Reshaping a minibinder for a MarR family regulator

The target is a MarR family DNA-binding transcriptional regulator from Eubacteriales, possibly a single domain of it. All structures and binding outcomes here come from computation, not measurement.

Target sequence: MKQYHEILEKVIELTNVMNKTSKCARDFGVGILLYPAEIHTIEAIGAHESINANALAKLLGITNGAVTQTTNKLLQKGLVEKFKVEGNQKAVYLKLTALGRTAEQAHDHFHAQSYQNVIKYLSSLSQEHRDAILAFLDVYIENLPRK

Starting design, a 94-residue minibinder: GKERVRQAIQRFLDIGSAAVKELNRQAKAAGAPVEITRAILRLHRFIRVMHYVPLLILDEPPPTAAQQSQKVLSEAEESVARTVRSLAEAIAAQ

The two are predicted to dock like this:
Amino acid sequence: MKQYHEILEKVIELTNVMNKTSKCARDFGVGILLYPAEIHTIEAIGAHESINANALAKLLGITNGAVTQTTNKLLQKGLVEKFKVEGNQKAVYLKLTALGRTAEQAHDHFHAQSYQNVIKYLSSLSQEHRDAILAFLDVYIENLPRK
Amino acid sequence: GKERVRQAIQRFLDIGSAAVKELNRQAKAAGAPVEITRAILRLHRFIRVMHYVPLLILDEPPPTAAQQSQKVLSEAEESVARTVRSLAEAIAAQ
Repeated sequence: MKQYHEILEKVIELTNVMNKTSKCARDFGVGILLYPAEIHTIEAIGAHESINANALAKLLGITNGAVTQTTNKLLQKGLVEKFKVEGNQKAVYLKLTALGRTAEQAHDHFHAQSYQNVIKYLSSLSQEHRDAILAFLDVYIENLPRK
Repeated sequence: GKERVRQAIQRFLDIGSAAVKELNRQAKAAGAPVEITRAILRLHRFIRVMHYVPLLILDEPPPTAAQQSQKVLSEAEESVARTVRSLAEAIAAQ
């Protein structure tokens, strides 16, 4: 009878499952293990023609030291490379290598496999039902404590 | 059949990627706050991931695979179009 209790319990369960999966290194089919921080960095680099470490740290919401550690690992793995832009020989920029692009695509495909049945379910619902799910999530997010 | 859907999926990816590039140019020119740039990054990830989902559905056994794939693709297109308009408006307000 108390269906909203069950809904709130499911949100807790979802959060726990997501936290566990977000800490795992995984090989997406390119023979290289990648941690979530490395994947997020690849995505951010891939979205820009050129990006330096300062801009990358700001975009990802992490320290310059953390970006340096992650980018050095990606350089060592052959997934990113450094370059300099004409007219600014002091700034060092990052771009994905061909292998880095392959890793990005493999990661996207892996997530699509995870989402396939969820998306099919959402697509089977009425717009009214999808709107109700969105409204619930919006209310929940808006009422979370801010720190 | 399936080839027409694959071509439509490829157009979704191409159009979506071009829109993301244009939004990034606009955000840079406007000096947009990082929250807008992060939202553009999330949109780009949505486009990349979601172009694979209709492909995976299309590869399922018939009889409904092509129809389901088309429906999912159309819904993704609508969501991307709304998000692009919203982000362009937010950037223009900068």

The binder lays its second helix across a mostly helical face of the target. At one end, binder Arg38 hydrogen-bonds to the backbone of target Lys58 and Leu59, and binder Leu41 rests on target Ala44 and Leu59. In the middle, binder Arg45 and Arg48 face the target's acidic Glu43, Glu104 and Asp108. Further along, binder Val49, Met50, Tyr52, Val53, Leu56 and Ile57 line the target helix from Asp108 to Lys120. The binder's following loop and third helix extend the interface toward target Ser123.

1. Changing binder Leu41 to Ser is predicted to weaken binding. Serine hydrogen-bonds to target His48 but gives up leucine's packing against target Ala44 and Leu59. A small polar side chain probably leaves this nonpolar patch poorly covered. The starting design remains the current lead.

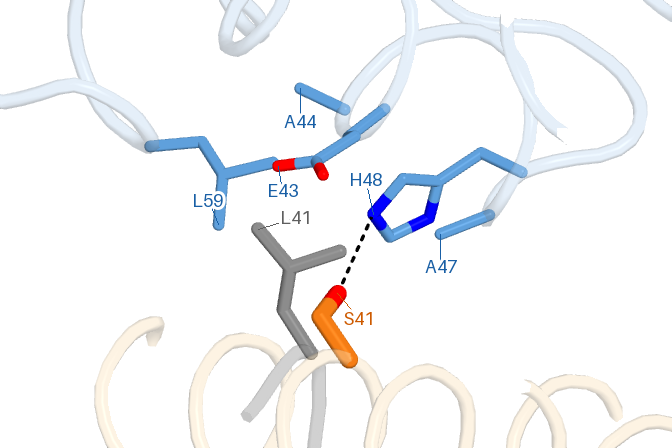
Binder Leu41 to Ser near target Glu43, Ala44, Ala47, His48 and Leu59, with the old side chain gray, the new one orange and target residues blue. Only one of the repeated predictions is pictured each time, with dashes for its possible hydrogen bonds; the text goes by what most predictions agree on, which may be fewer bonds.

2. With binder His44 to Leu and Leu56 to Trp, predicted binding is far weaker. In the current lead, His44 touches target Ala47, and Leu56 fits against target Ala112, Gln113 and Gln116. The variant cannot be placed reliably on the target, so its contacts are unknown. Tryptophan may be too bulky here, but neither change can be blamed alone.

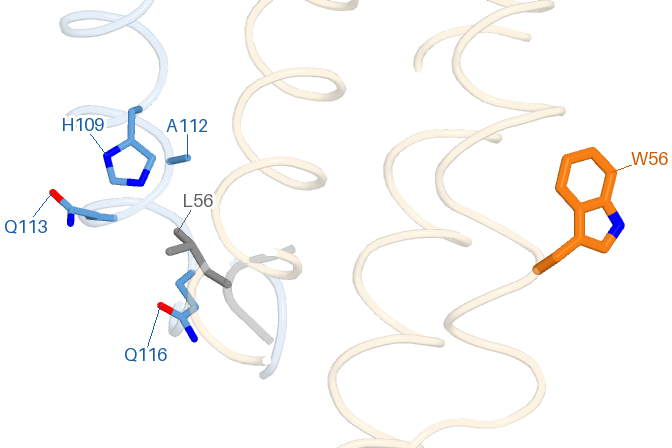
Binder Leu56 to Trp, overlaid on the current lead's pose, beside target His109, Ala112, Gln113 and Gln116.

3. Binder Thr37 to Tyr with Val53 to Gly is expected to reduce affinity greatly. Position 37 only grazes the target with either side chain. Valine sits against target Ala112 and Ile119, whereas glycine hardly reaches Ala112. Lost packing and glycine's tendency to loosen helices are plausible causes, although the two changes are not separated.

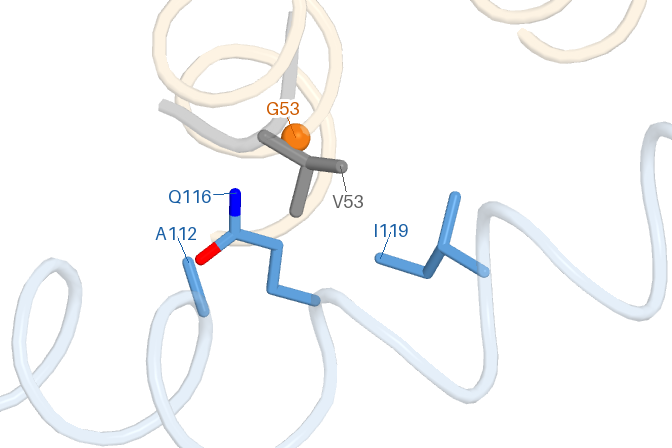
Binder Val53 to Gly, facing target Ala112, Gln116 and Ile119.

4. This round changes binder Leu41 to Phe and Thr64 to Asp, and predicted affinity increases. The ring keeps leucine's contacts with target Ala44 and Leu59 and extends to Glu43 and Ala47. Position 64, in the binder's third helix, has no lasting target contact before or after. Broader coverage by the ring is an appealing explanation, but Asp64 could contribute indirectly. Both changes pass into the current lead.

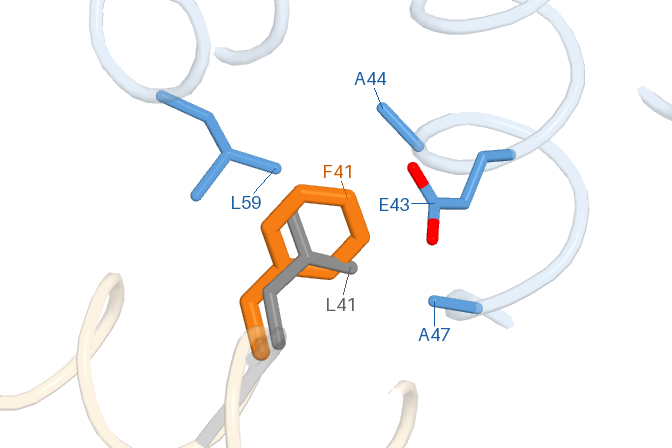
Binder Leu41 to Phe among target Glu43, Ala44, Ala47 and Leu59.

5. Returning binder Phe41 to Leu while changing Val72 to Ile leaves predicted binding about the same. Leucine withdraws from target Glu43 and Ala47, while isoleucine, in the third helix, adds target Lys120 and Ser123 to valine's contact with Ile119. A loss and a gain may cancel, or both may matter little. The current lead keeps Phe41 and Val72.

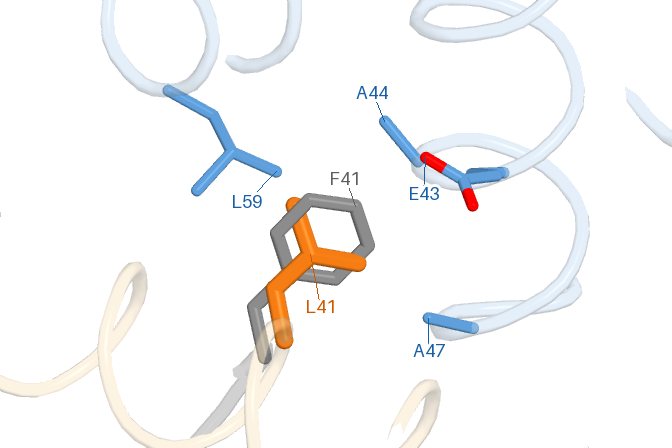
Binder Phe41 to Leu, with target Glu43, Ala44, Ala47 and Leu59.

6. Binder Arg45 to Gln and Tyr52 to Arg are together predicted to be damaging. At position 45, a salt bridge with target Glu43 becomes a hydrogen bond, and binder Arg48 trades its own bridge with Glu43 for one with target Glu104. Arg52 covers target Asp108, His109 and Ala112, as tyrosine does. Losing the charge beside Glu43 may be the cost, though arginine could also be a poorer fit at 52.

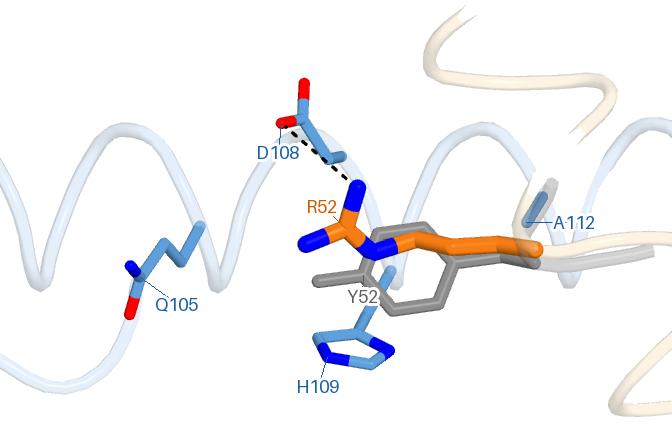
Binder Tyr52 to Arg beside target Gln105, Asp108, His109 and Ala112.

7. After binder Arg38 to Glu and Glu75 to Leu, predicted affinity decreases. Arginine donates hydrogen bonds to the backbone of target Lys58 and Leu59, near the end of a helix. Negatively charged glutamate cannot take over that role and scarcely meets them. In the third helix, Leu75 replaces a hydrogen bond to target Ser123 with packing against Ser123 and Arg130. This round alone cannot apportion the loss.

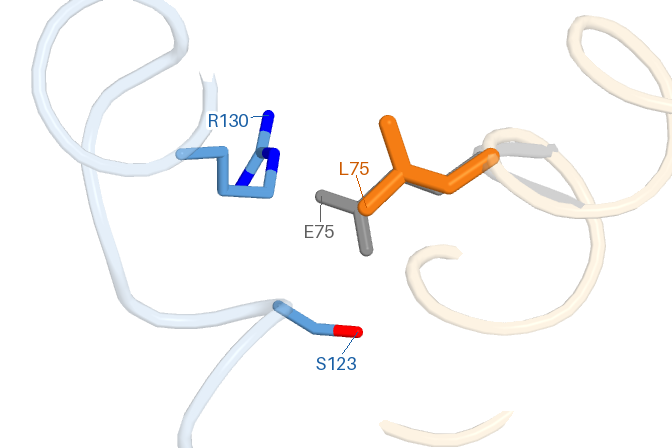
Binder Glu75 to Leu near target Ser123 and Arg130.

8. Changing binder Thr37 to Gly and Glu60 to Arg is predicted to weaken binding. Position 37 still only brushes target Leu59. In the binder's loop, arginine keeps the hydrogen bond to target Gln116 and adds another to Asn117, but it puts a positive charge beside target Lys120, where glutamate forms a salt bridge. Repulsion is a likely contributor, and glycine may also unsettle the helix.

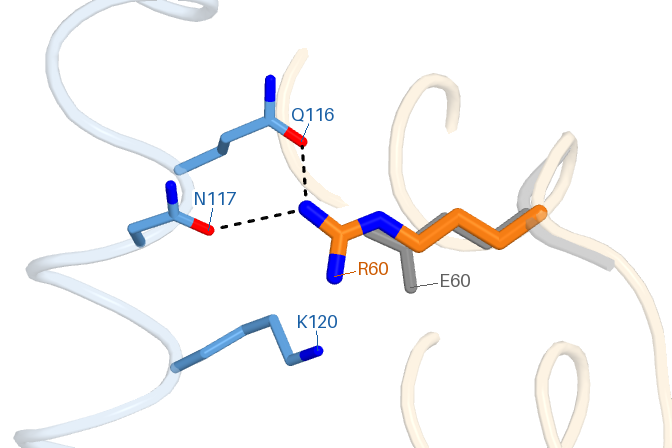
Binder Glu60 to Arg, with target Gln116, Asn117 and Lys120.

9. Binder Tyr52 to Leu is predicted to be tolerated, with no clear gain or loss. Leucine lies against the same target residues, Asp108, His109 and Ala112, which suggests that neither the aromatic ring nor its hydroxyl is essential. The current lead retains tyrosine.

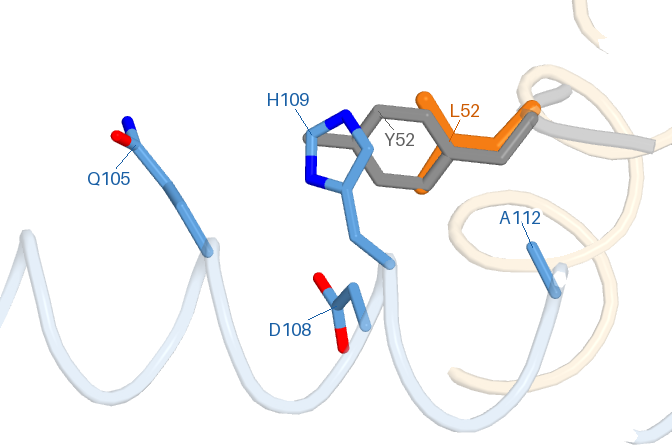
Binder Tyr52 to Leu, facing target Gln105, Asp108, His109 and Ala112.

10. With binder Tyr52 to Phe and Ile57 to Gly, predicted binding is weaker. Phenylalanine preserves tyrosine's contacts and also reaches target Gln105. Glycine loses isoleucine's packing against target Lys120, and binder Gln68 leaves that lysine too. Since position 52 accepts leucine, the glycine is the likelier cause. Lysine's long hydrocarbon stem can make a good partner for a nonpolar side chain such as isoleucine.

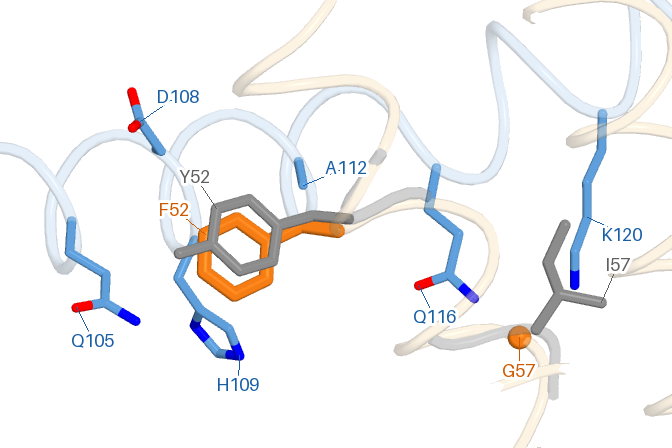
Binder Tyr52 to Phe and Ile57 to Gly along target Gln105, Asp108, His109, Ala112, Gln116 and Lys120.

11. Binder Glu75 to Leu, now alone, leaves predicted affinity essentially unchanged. Packing against target Ser123 and Arg130 again replaces the hydrogen bond to Ser123, apparently an even trade, and the change is not kept. This points to binder Arg38 to Glu as the source of the loss in round 7.

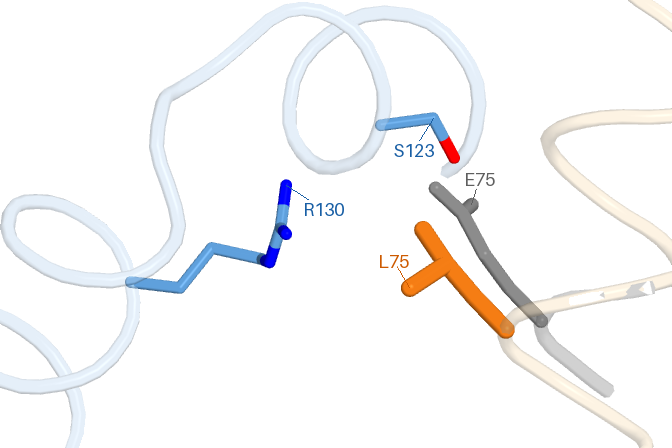
Binder Glu75 to Leu, shown with target Ser123 and Arg130.

12. Binder Arg38 to Tyr with Ile57 to Gln is expected to reduce affinity. Tyrosine leans on target Leu59 but lacks arginine's hydrogen bonds to the backbone. Glutamine only skims target Gln116 and Lys120, and binder Glu60 loses its hydrogen bond to Gln116. Both changes remove contacts implicated in earlier rounds, so either or both could be responsible.

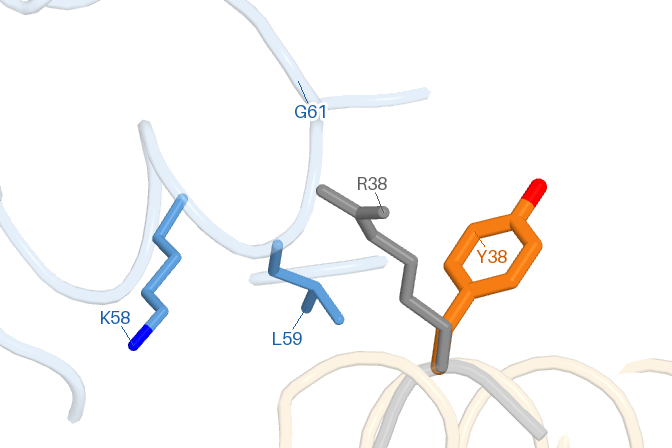
Binder Arg38 to Tyr near target Lys58, Leu59 and Gly61.

13. Changing binder His44 to Tyr is predicted to strengthen binding. Histidine rests only on target Ala47. The longer tyrosine lies against target Gly46, Ala47 and Glu104, and hydrogen-bonds to Glu104 and the Gly46 backbone. Binder Asn24, in the first helix, also gains a hydrogen bond to the Ala47 backbone, while binder Arg48 loses its salt bridge with target Glu43. A broad ring with a polar tip seems well matched to this mixed surface. Tyr44 joins the current lead.

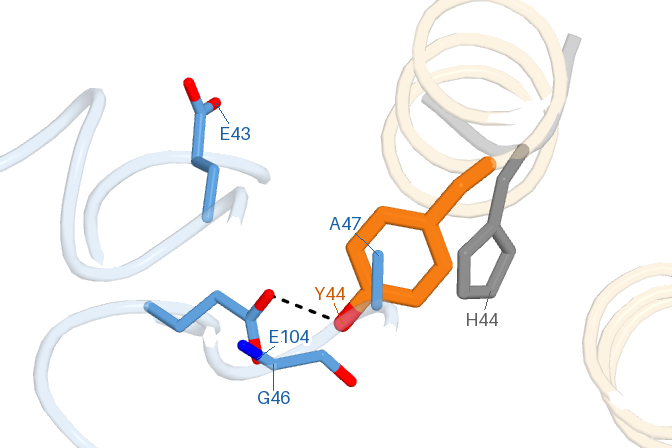
Binder His44 to Tyr among target Glu43, Gly46, Ala47 and Glu104.

14. This round changes binder Ser17 to Thr and Val49 to Tyr, and predicted affinity decreases. Position 17, in the first helix, makes no persistent target contact in either form. Valine nestles against target His111, Ala112 and Tyr115, whereas tyrosine meets Asp108 and His111 and leaves the other two. The ring is probably too large for valine's niche, though an indirect effect of Thr17 remains possible.

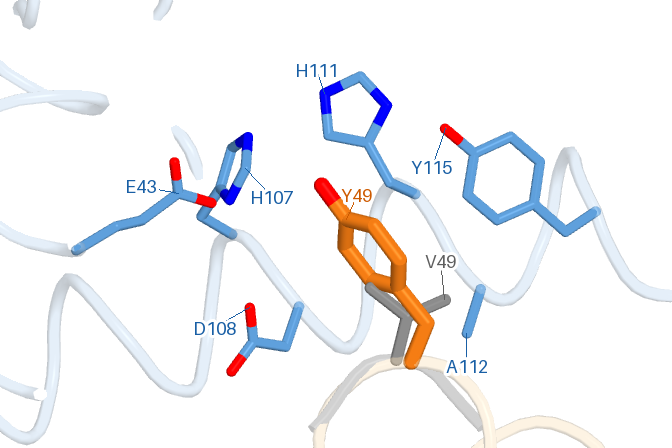
Binder Val49 to Tyr, with target Glu43, His107, Asp108, His111, Ala112 and Tyr115.

15. With binder Tyr52 to Glu, predicted binding stays about level. Glutamate keeps the packing against target Asp108, His109 and Ala112 and adds a hydrogen bond to His109. Any benefit from that bond may be offset by placing an acid near Asp108. The change is not carried forward.

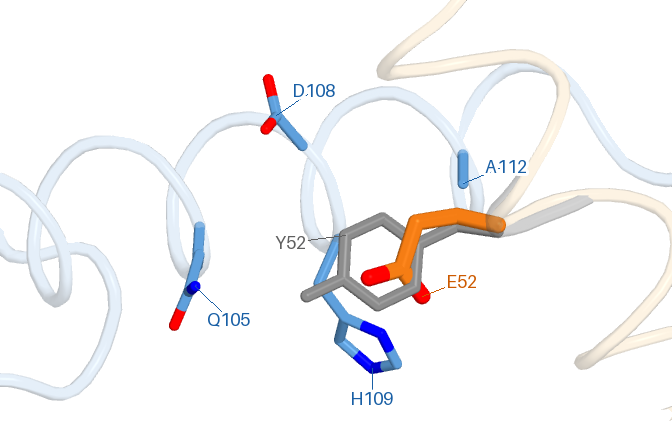
Binder Tyr52 to Glu beside target Gln105, Asp108, His109 and Ala112.

16. Binder Thr37 to Ser is predicted to be tolerated, with little effect either way. Both side chains make only glancing contact with target Leu59, so threonine's extra methyl group appears to add little. The current lead keeps Thr37.

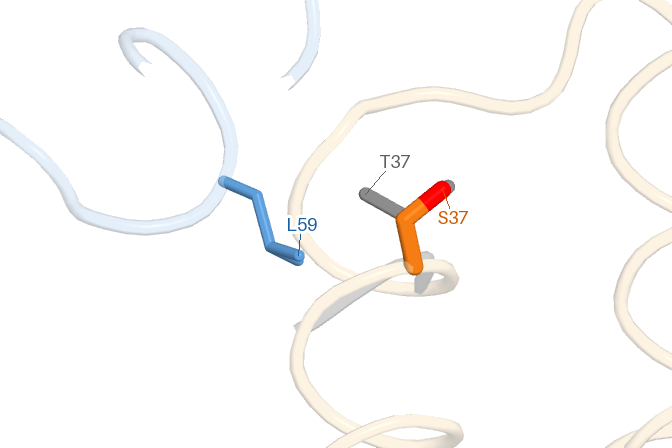
Binder Thr37 to Ser next to target Leu59.

The best design overall comes from round 13. It carries Leu41 to Phe, His44 to Tyr and Thr64 to Asp. Its predicted binding is stronger than the starting design's, and its interface is modelled with confidence.

Final design: GKERVRQAIQRFLDIGSAAVKELNRQAKAAGAPVEITRAIFRLYRFIRVMHYVPLLILDEPPPDAAQQSQKVLSEAEESVARTVRSLAEAIAAQ

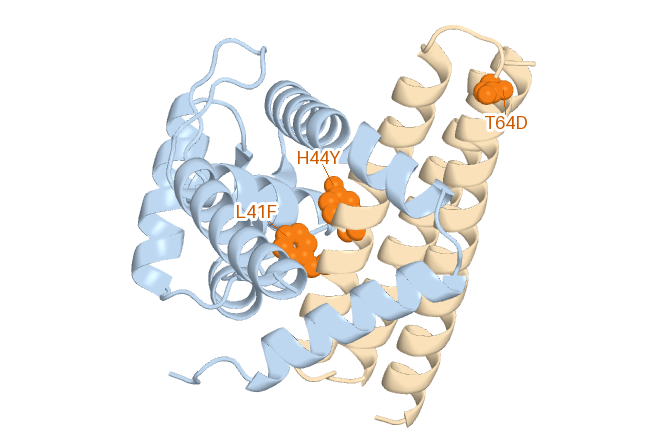
The final complex, with the target pale blue, the binder pale orange, and the changed binder side chains Phe41, Tyr44 and Asp64 as orange spheres.

Against this target, the predictions favor an interface carried by the binder's second helix. The clearest gain is tyrosine at binder position 44, which combines packing and hydrogen bonding at target Gly46 and Glu104. Binder position 41 suits a large nonpolar side chain, Phe or Leu, over target Ala44 and Leu59. Mostly on the evidence of paired changes, the predictions also favor compact nonpolar residues at binder positions 49 and 53, along with keeping Leu56 and Ile57. They favor complementary polar partners too: binder Arg38 at the backbone of target Lys58 and Leu59, binder Arg45 at target Glu43, and binder Glu60 at target Lys120. Binder Arg48 pairs with target Glu104 and Asp108, though no round tests it.

There is more freedom at binder positions 52 (Tyr, Leu or Glu), 75 (Glu or Leu) and 37 (Thr or Ser). The predictions argue against replacing the binder's packing residues with glycine or serine, crowding large rings into positions 49 or 56, and reversing the charge at 38 or 60.